Fitting a nanobody to the N-terminal domain of a tRNA methylthiotransferase

How does a protein grip a surface that mixes oily side chains, charges of both signs and exposed backbone? Covering the oily parts is favorable, but each polar group stripped of water needs a new partner. That is the problem posed by this site on the MTTase N-terminal domain of tRNA-2-methylthio-N(6)-dimethylallyladenosine synthase from Chlorobium luteolum.

The target sequence is: RRFYIQTFGCQMNEADSGIIARVLLDAGFRRADTEQDADVVLLNTCAVRENAVEKIAHLLEHLKGAKKRRKTLQVGVLGCVPQHQREEMFSRFPAIDFIAGPDSYRRLPSLIDDAAS

The binder is a 121-residue nanobody, which starts as: QWQLVESGGGLVQAGGSLRLSCTASGFTFSDYTMGWYRQTAGNEREWVAWINDSGRAVYADSVKGRFTISRDNAKNTVYLQMNSLKPEDTAVYYCAASSEYVRRPRGIDYWGQGTPVTVSS

Modelled complex:
């Protein structure tokens, strides 16, 4: 299975994206070169900033269309997202399969369905 | 050992109401997002509602405005008030606990055994 990480915000999120990638590589995933080549797309956002939801809304609408063509495609939102924004995102964007904070990055492989299912 | 025990299922006529309960033990209930899923024969479990540890709720579009999820942390119990029931709501209803918001069943930490709900026309 191949993963793609889109990182939004500061250099601290870039470091977190490196940790996320290592967890997935250790679990047998491979990097995808583009989102179009990925089985799982991960949006790593710095939700401390206002309007984080609006910054990724366009991409989430694009991924909704991509999921219609690729039914096994999975989409996760990662990073420090305030609780009320998690509720809003989950309700507004059916493309999102899960939202996970930093305490759960080690569990990411268990959140991702097998491609064969 | 952890446990989630659902109750309150049964047979009800269309337009009627049911209240489901789920009592938890064996884990720190107040740390978890609690929710409900439902399953019809031959299908994957479908997400119905989540309620986080502070009492904020989100719903699937198919039940919004008709179902209300609530929780009582002192009793380790989550509830699903189901109003204006339709035959399409017929399913086995499962209590779920997770440390994350998940749509697909794979990410759920703890499952109940299910309580059947039948809505007749």

Nothing here is measured; all structures and outcomes are computed predictions. Numbering runs sequentially along each chain and follows no antibody scheme. CDR1, CDR2 and CDR3 are the nanobody's variable loops. Each trial mutates the baseline, the best design so far, and its mutations are dropped unless they improve on it.

Are Trp50 to Val in CDR2 and Asp109 to Trp in CDR3 tolerated without loss of affinity? No, predicted affinity falls sharply. In the baseline, Trp50 rests against target Phe90, and Asp109 forms a salt bridge with target Arg107. The variant cannot be placed reliably on the target. Valine may be too small to cover the phenyl ring, but either mutation could be responsible.

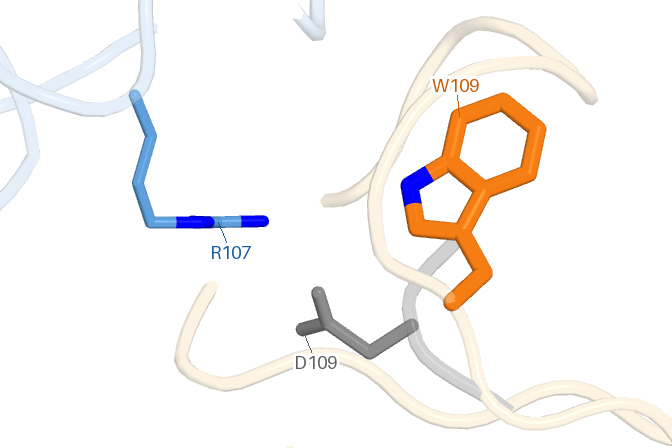
Asp109 to Trp is overlaid on the baseline pose near target Arg107, with the old side chain gray, the new one orange and the target blue. Here and below, any dashes link polar atoms that lie close in one sampled model; the discussion ignores those that don't recur across predictions.

Does the variant with Asn52 to Pro and Asp109 to Gly hold the target more tightly? Seemingly not; its modelled grip loosens. Asn52 in CDR2 hydrogen-bonds to target Glu87, which proline cannot do, and glycine has no charge to offer target Arg107. Both substitutions could also disturb the backbone, though no dependable structure emerges to confirm this.

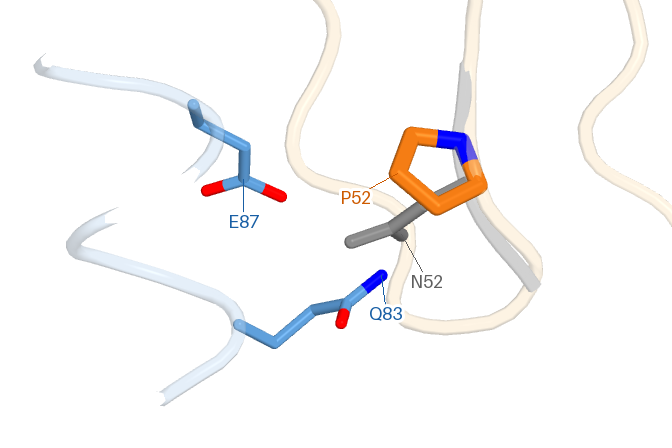
Asn52 to Pro is overlaid on the baseline pose beside target Gln83 and Glu87.

With Arg104 to Tyr and Gly107 to Tyr, both in CDR3, does the nanobody bind more tightly or more loosely? Far more loosely, the prediction says, and its placement is uncertain. Although close to the target's positive Lys67, binder Arg104 forms salt bridges with target Asp97 and Asp113 and hydrogen-bonds to the backbone of target Leu73. Tyrosine cannot pair charges this way. Gly107 only grazes target Arg107 and Leu111, and a ring there may lack room.

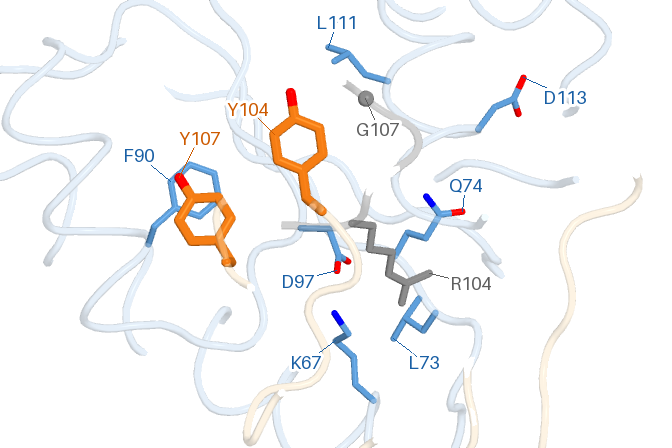
Arg104 to Tyr and Gly107 to Tyr appear with target Leu73, Asp97, Leu111 and Asp113.

Can CDR3 take Glu100 to Tyr and Asp109 to Gln without losing affinity? No, the computed loss is large, and no clear binding arrangement remains. Both acids pair with target Arg107 in the baseline, and Glu100 also hydrogen-bonds to target Ser104. Neutralizing them together probably leaves that arginine without a countercharge.

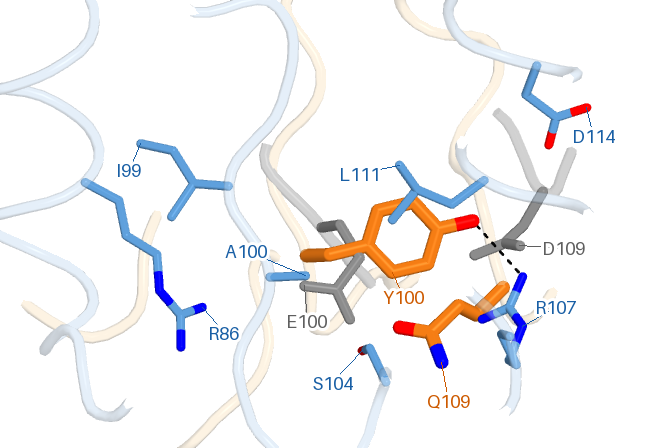
Glu100 to Tyr and Asp109 to Gln appear with target Ala100, Ser104 and Arg107.

Do Asn52 to Phe and Asp109 to Asn give a firmer hold? Seemingly yes; predicted binding improves, and both mutations enter the baseline. Phe52 trades the hydrogen bond to target Glu87 for packing against that residue and target Phe90, while Asn109 gives up the salt bridge and only brushes target Arg107. Binder Asp53 and Ser54 gain hydrogen bonds to target Gln83 and Glu87 respectively, while binder Trp47, Val58 and Ser99 lose contacts. The new CDR2 interactions may outweigh those losses, but neither mutation can be credited alone. An acid at binder position 109 is evidently dispensable here.

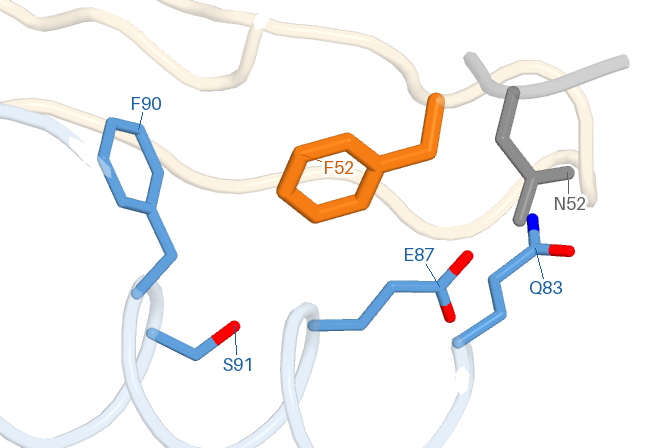
Asn52 to Phe appears with target Gln83, Glu87, Phe90 and Ser91.

Do Phe52 to Tyr and Tyr101 to Ala tighten or loosen binding? They are predicted to loosen it greatly, leaving no trustworthy pose. Tyr101 in CDR3 lies against target Arg86, Glu87, Phe90 and Ile99, and its backbone hydrogen-bonds to that of Ile99. Alanine would leave most of that space empty, which seems a likelier cause than the hydroxyl added at binder position 52.

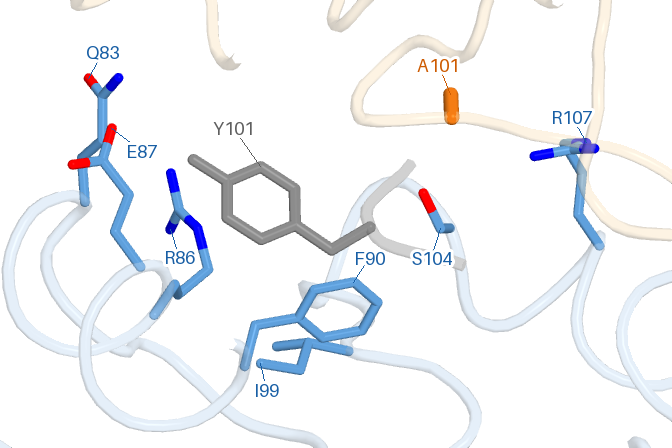
Tyr101 to Ala is overlaid on the baseline pose among target Arg86, Glu87, Phe90 and Ile99.

Are the CDR3 mutations Val102 to His and Arg103 to Ile tolerated? No, expected affinity drops steeply, and the complex is poorly defined. Val102 touches target Phe98, a nonpolar contact that histidine may suit less well. Arg103 lies along target Phe90 and Asp97 and hydrogen-bonds to the target backbone at Phe90 and Ile96. An isoleucine side chain has neither the reach nor the donors for that job.

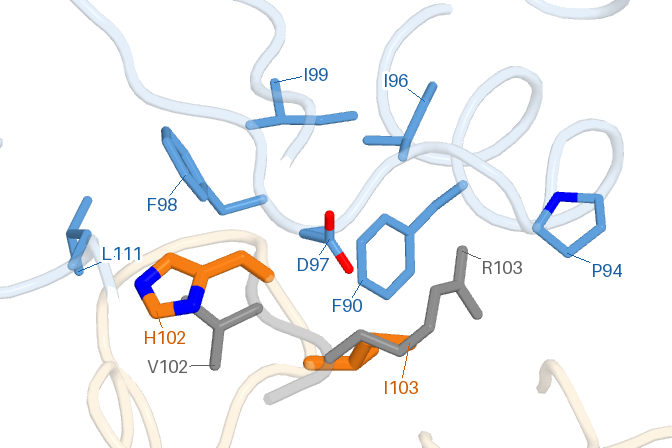
Val102 to His and Arg103 to Ile are overlaid on the baseline pose near target Phe90, Ile96, Asp97 and Phe98.

Does the variant with Val58 to Trp and Tyr101 to Phe hold on more tightly? Seemingly not; its computed grip weakens. Trp58 in CDR2 meets target Ser91 as valine does, and Phe101 keeps the tyrosine's packing partners and backbone hydrogen bond. The contacts do not explain the decline.

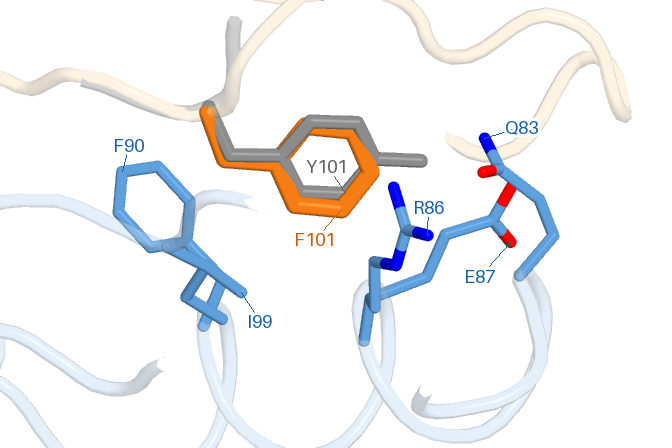
Tyr101 to Phe appears with target Arg86, Glu87, Phe90 and Ile99.

Is binding tighter or looser with Arg103 to Asn and Asn109 to Gln? Much looser in the prediction, which settles on no reliable pose. Asn109 scarcely reaches target Arg107, so suspicion falls on binder position 103. Asparagine can donate hydrogen bonds, but it is probably too short to reach the target backbone at Phe90 and Ile96 as arginine does.

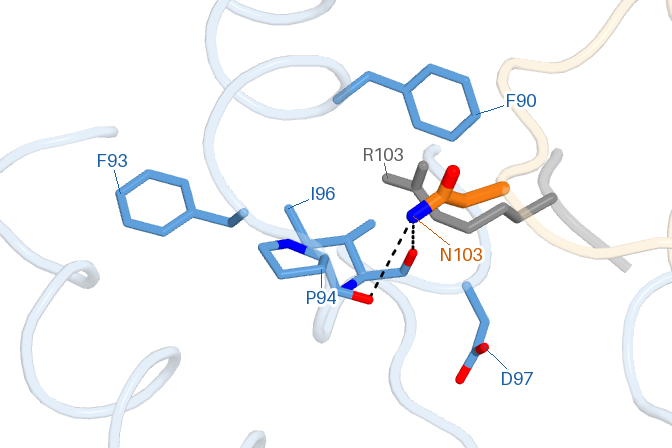
Arg103 to Asn appears with target Phe90, Phe93, Pro94, Ile96 and Asp97.

Does affinity survive Ser54 to Arg in CDR2 and Arg106 to Leu in CDR3? No, the modelled loss is large. Arg54 loses the serine's hydrogen bond to target Glu87 and hardly touches that acid, despite their opposite charges. Leu106 still meets target Asp113 but lacks the arginine's hydrogen bonds to the target backbone at Ser110 and Ile112. Binder Asp53 and Arg104 lose hydrogen bonds too, suggesting that the disturbance spreads along both loops.

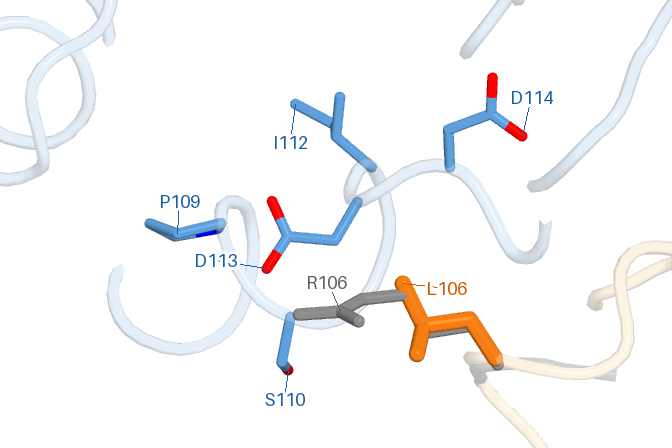
Arg106 to Leu appears with target Ser110, Ile112, Asp113 and Asp114.

Do Asp53 to Ile and Arg104 to Asp strengthen the hold? Seemingly not; the predicted grip is far weaker. Ile53 leans on target Gln83 instead of hydrogen-bonding to it. Asp104 loses the salt bridges to target Asp97 and Asp113, and nearby binder Arg106 loses its bonds to the target backbone. A short acid in this acidic patch is probably repelled, even with target Lys67 close by.

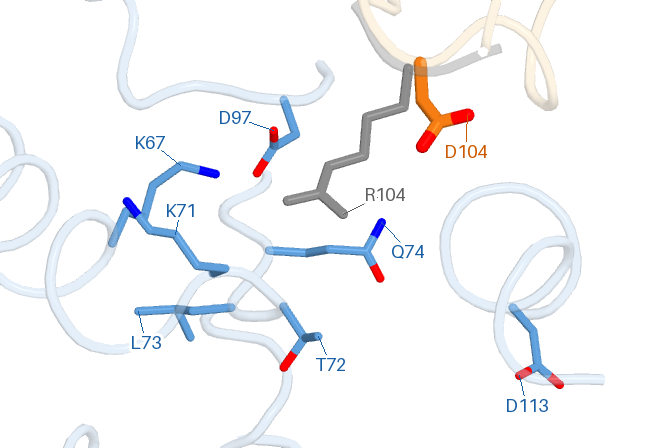
Arg104 to Asp appears with target Lys67, Leu73, Gln74, Asp97 and Asp113.

Does pairing Tyr101 to Phe with Arg104 to Asp make binding tighter or looser? Far looser, by computation, with no credible pose to inspect. Phenylalanine has already been seen to keep the tyrosine's contacts, so the charge reversal facing target Asp97 and Asp113 is the likelier cause.

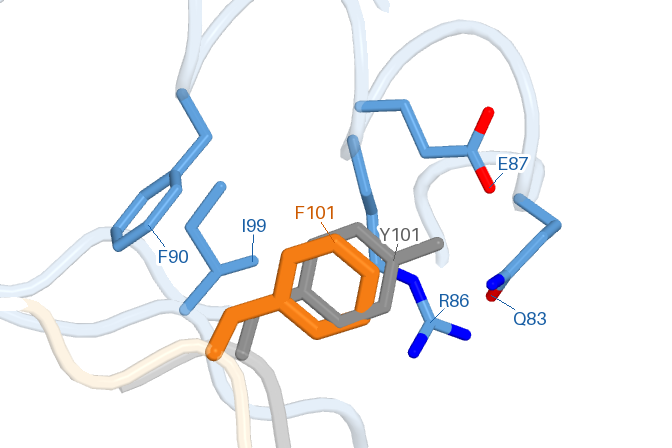
Tyr101 to Phe is drawn among target Gln83, Arg86, Glu87, Phe90 and Ile99.

Are Tyr101 to Asp and Gly107 to Ala accepted without cost? No, predicted affinity falls a long way, and the nanobody's position becomes uncertain. Aspartate removes the ring that covers target Phe90 and Ile99 and would bring a negative charge near target Glu87. Alanine may add strain where glycine skims target Arg107 and Leu111.

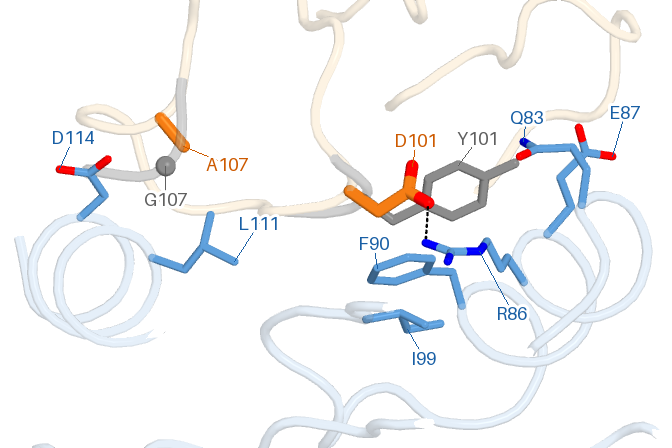
Tyr101 to Asp and Gly107 to Ala appear with target Glu87, Phe90, Ile99 and Leu111.

Does the variant with Thr33 to Leu and Tyr101 to Phe grip more tightly? Seemingly yes; modelled binding improves, and both mutations join the baseline. Phe101 keeps the packing against target Arg86, Glu87, Phe90 and Ile99 along with the backbone bond, so the hydroxyl appears unnecessary. Position 33 in CDR1 makes no steady target contact before or after, and binder Asp53 loses both its bond to target Gln83 and its unfavorable approach to target Glu87. The contacts offer no clear reason for the gain. Since Phe101 also occurs in variants that fare worse, its companion mutation seems to matter.

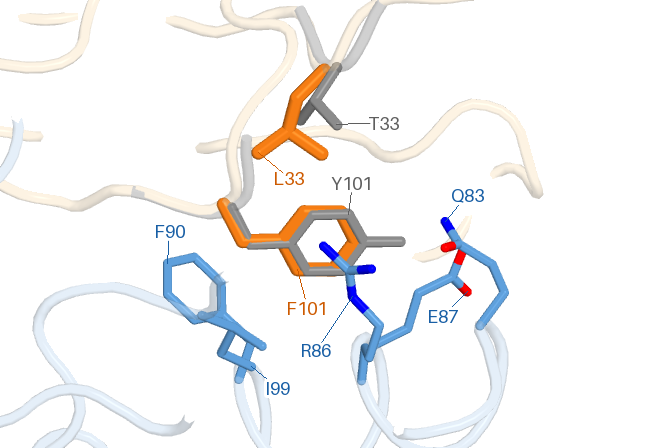
Thr33 to Leu and Tyr101 to Phe appear with target Arg86, Glu87, Phe90 and Ile99.

With Phe52 to Val and Arg106 to Leu, is the target held more tightly or more loosely? Much more loosely, the calculation suggests, and no convincing complex forms. Valine offers target Glu87 and Phe90 less surface than the ring does. Leucine cannot reproduce the arginine's bonds to the target backbone at Ser110 and Ile112, or its salt bridge to target Asp114 in this baseline. Both losses may contribute.

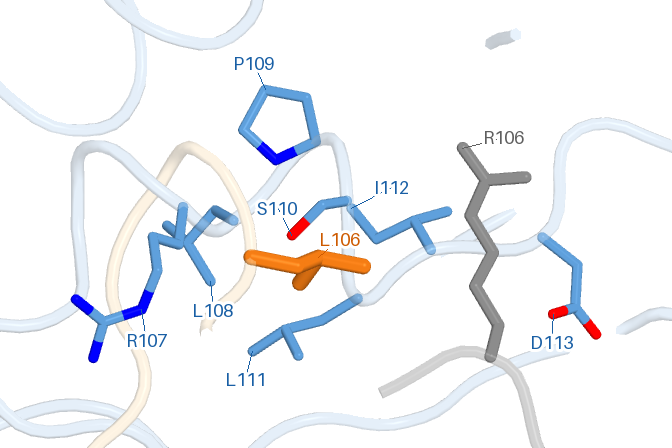
Arg106 to Leu is overlaid on the baseline pose near target Ser110, Leu111, Ile112 and Asp113.

Are Arg104 to Tyr and Arg106 to Ile tolerated without loss of affinity? No, a large loss is predicted. Both new side chains still touch the target, Tyr104 at its Gln74 and Asp97, and Ile106 at its Leu111 and Asp113. The arginines' salt bridges and hydrogen bonds are gone, however, so packing alone seems a poor substitute on this acidic surface.

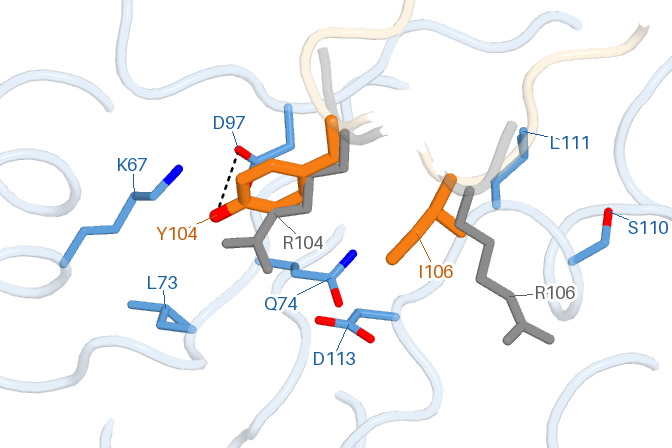
Arg104 to Tyr and Arg106 to Ile appear with target Gln74, Asp97, Leu111 and Asp113.

Do Phe52 to Asn and Arg56 to Asn, both in CDR2, give a tighter hold? Seemingly yes; computed binding improves, and this variant becomes the baseline. Position 52 returns to its starting asparagine and again hydrogen-bonds to target Glu87, while Asn56 stays against that glutamate without the arginine's salt bridge. Binder Trp47 and Val58 regain contact with target Phe90 and Glu87 respectively, although binder Ser54 loses its hydrogen bond. Smaller side chains may let this face settle better, but the two mutations' effects cannot be separated.

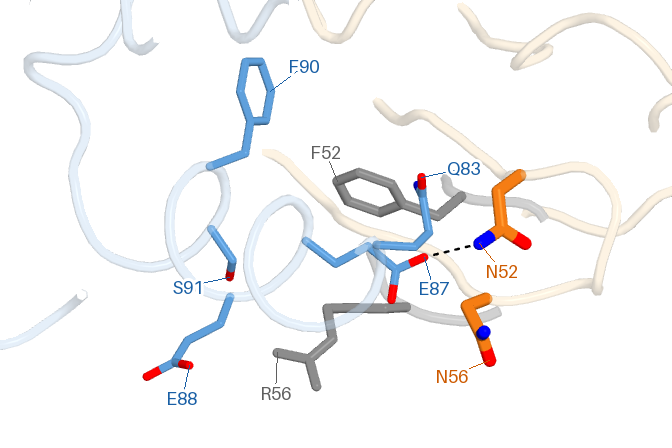
Phe52 to Asn and Arg56 to Asn appear with target Gln83, Glu87, Phe90 and Ser91.

Do Arg104 to Gly and Gly107 to Ala leave binding tighter or looser? Far looser in the prediction, and the nanobody shifts on the target. Gly104 has no side chain to pair with target Asp97 and Asp113. In this baseline, the backbone of Gly107 hydrogen-bonds to target Arg107 and Ser110, whereas Ala107 merely grazes target Leu111 and Asp114. Losing both attachments plausibly unseats CDR3.

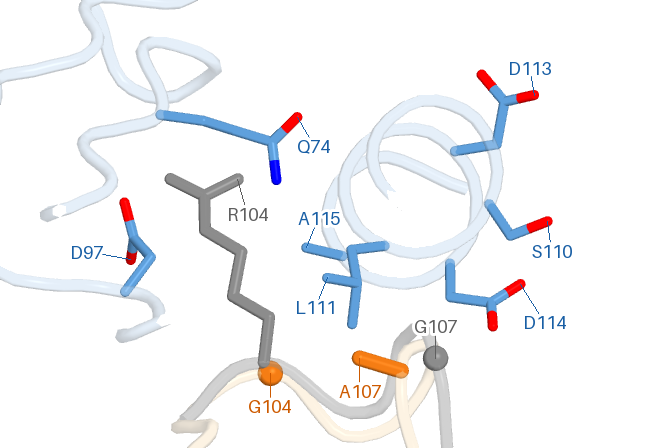
Arg104 to Gly and Gly107 to Ala appear with target Asp97, Ser110, Leu111, Asp113 and Asp114.

The best design overall carries Thr33 to Leu, Arg56 to Asn, Tyr101 to Phe and Asp109 to Asn. It is predicted to bind far better than the start, and its interface is modelled with confidence. Its sequence is: QWQLVESGGGLVQAGGSLRLSCTASGFTFSDYLMGWYRQTAGNEREWVAWINDSGNAVYADSVKGRFTISRDNAKNTVYLQMNSLKPEDTAVYYCAASSEFVRRPRGINYWGQGTPVTVSS

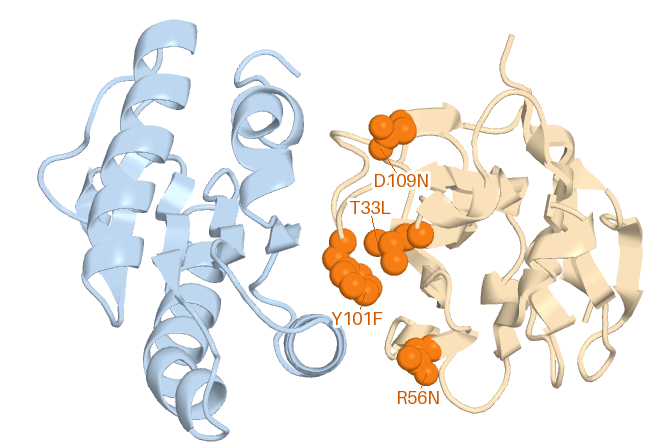
The whole final complex shows the target in pale blue and the binder in pale orange, with side chains that differ from the start as orange spheres.

What does this target want from a binder? The predictions favor an interface carried by CDR3, though paired mutations make each position's role an inference. At binder position 100, they favor a glutamate facing target Ser104 and Arg107. At position 101, they favor an aromatic ring against target Phe90 and Ile99. At binder positions 103, 104 and 106, they favor arginines, which are long enough to hydrogen-bond to exposed target backbone, with the latter two also pairing with the acidic patch at target Asp97 and Asp113. Glycine at binder position 107 appears to let the loop lie close.

Around that core, the favored design keeps binder Trp47 and Trp50 against target Phe90, sets asparagines at binder positions 52 and 56 beside target Glu87, and needs no charge at binder position 109. The predictions argue against removing the ring at binder position 101, putting an acid at 101 or 104, neutralizing 100 and 109 together, or trading the CDR3 arginines for side chains that are short or can only pack.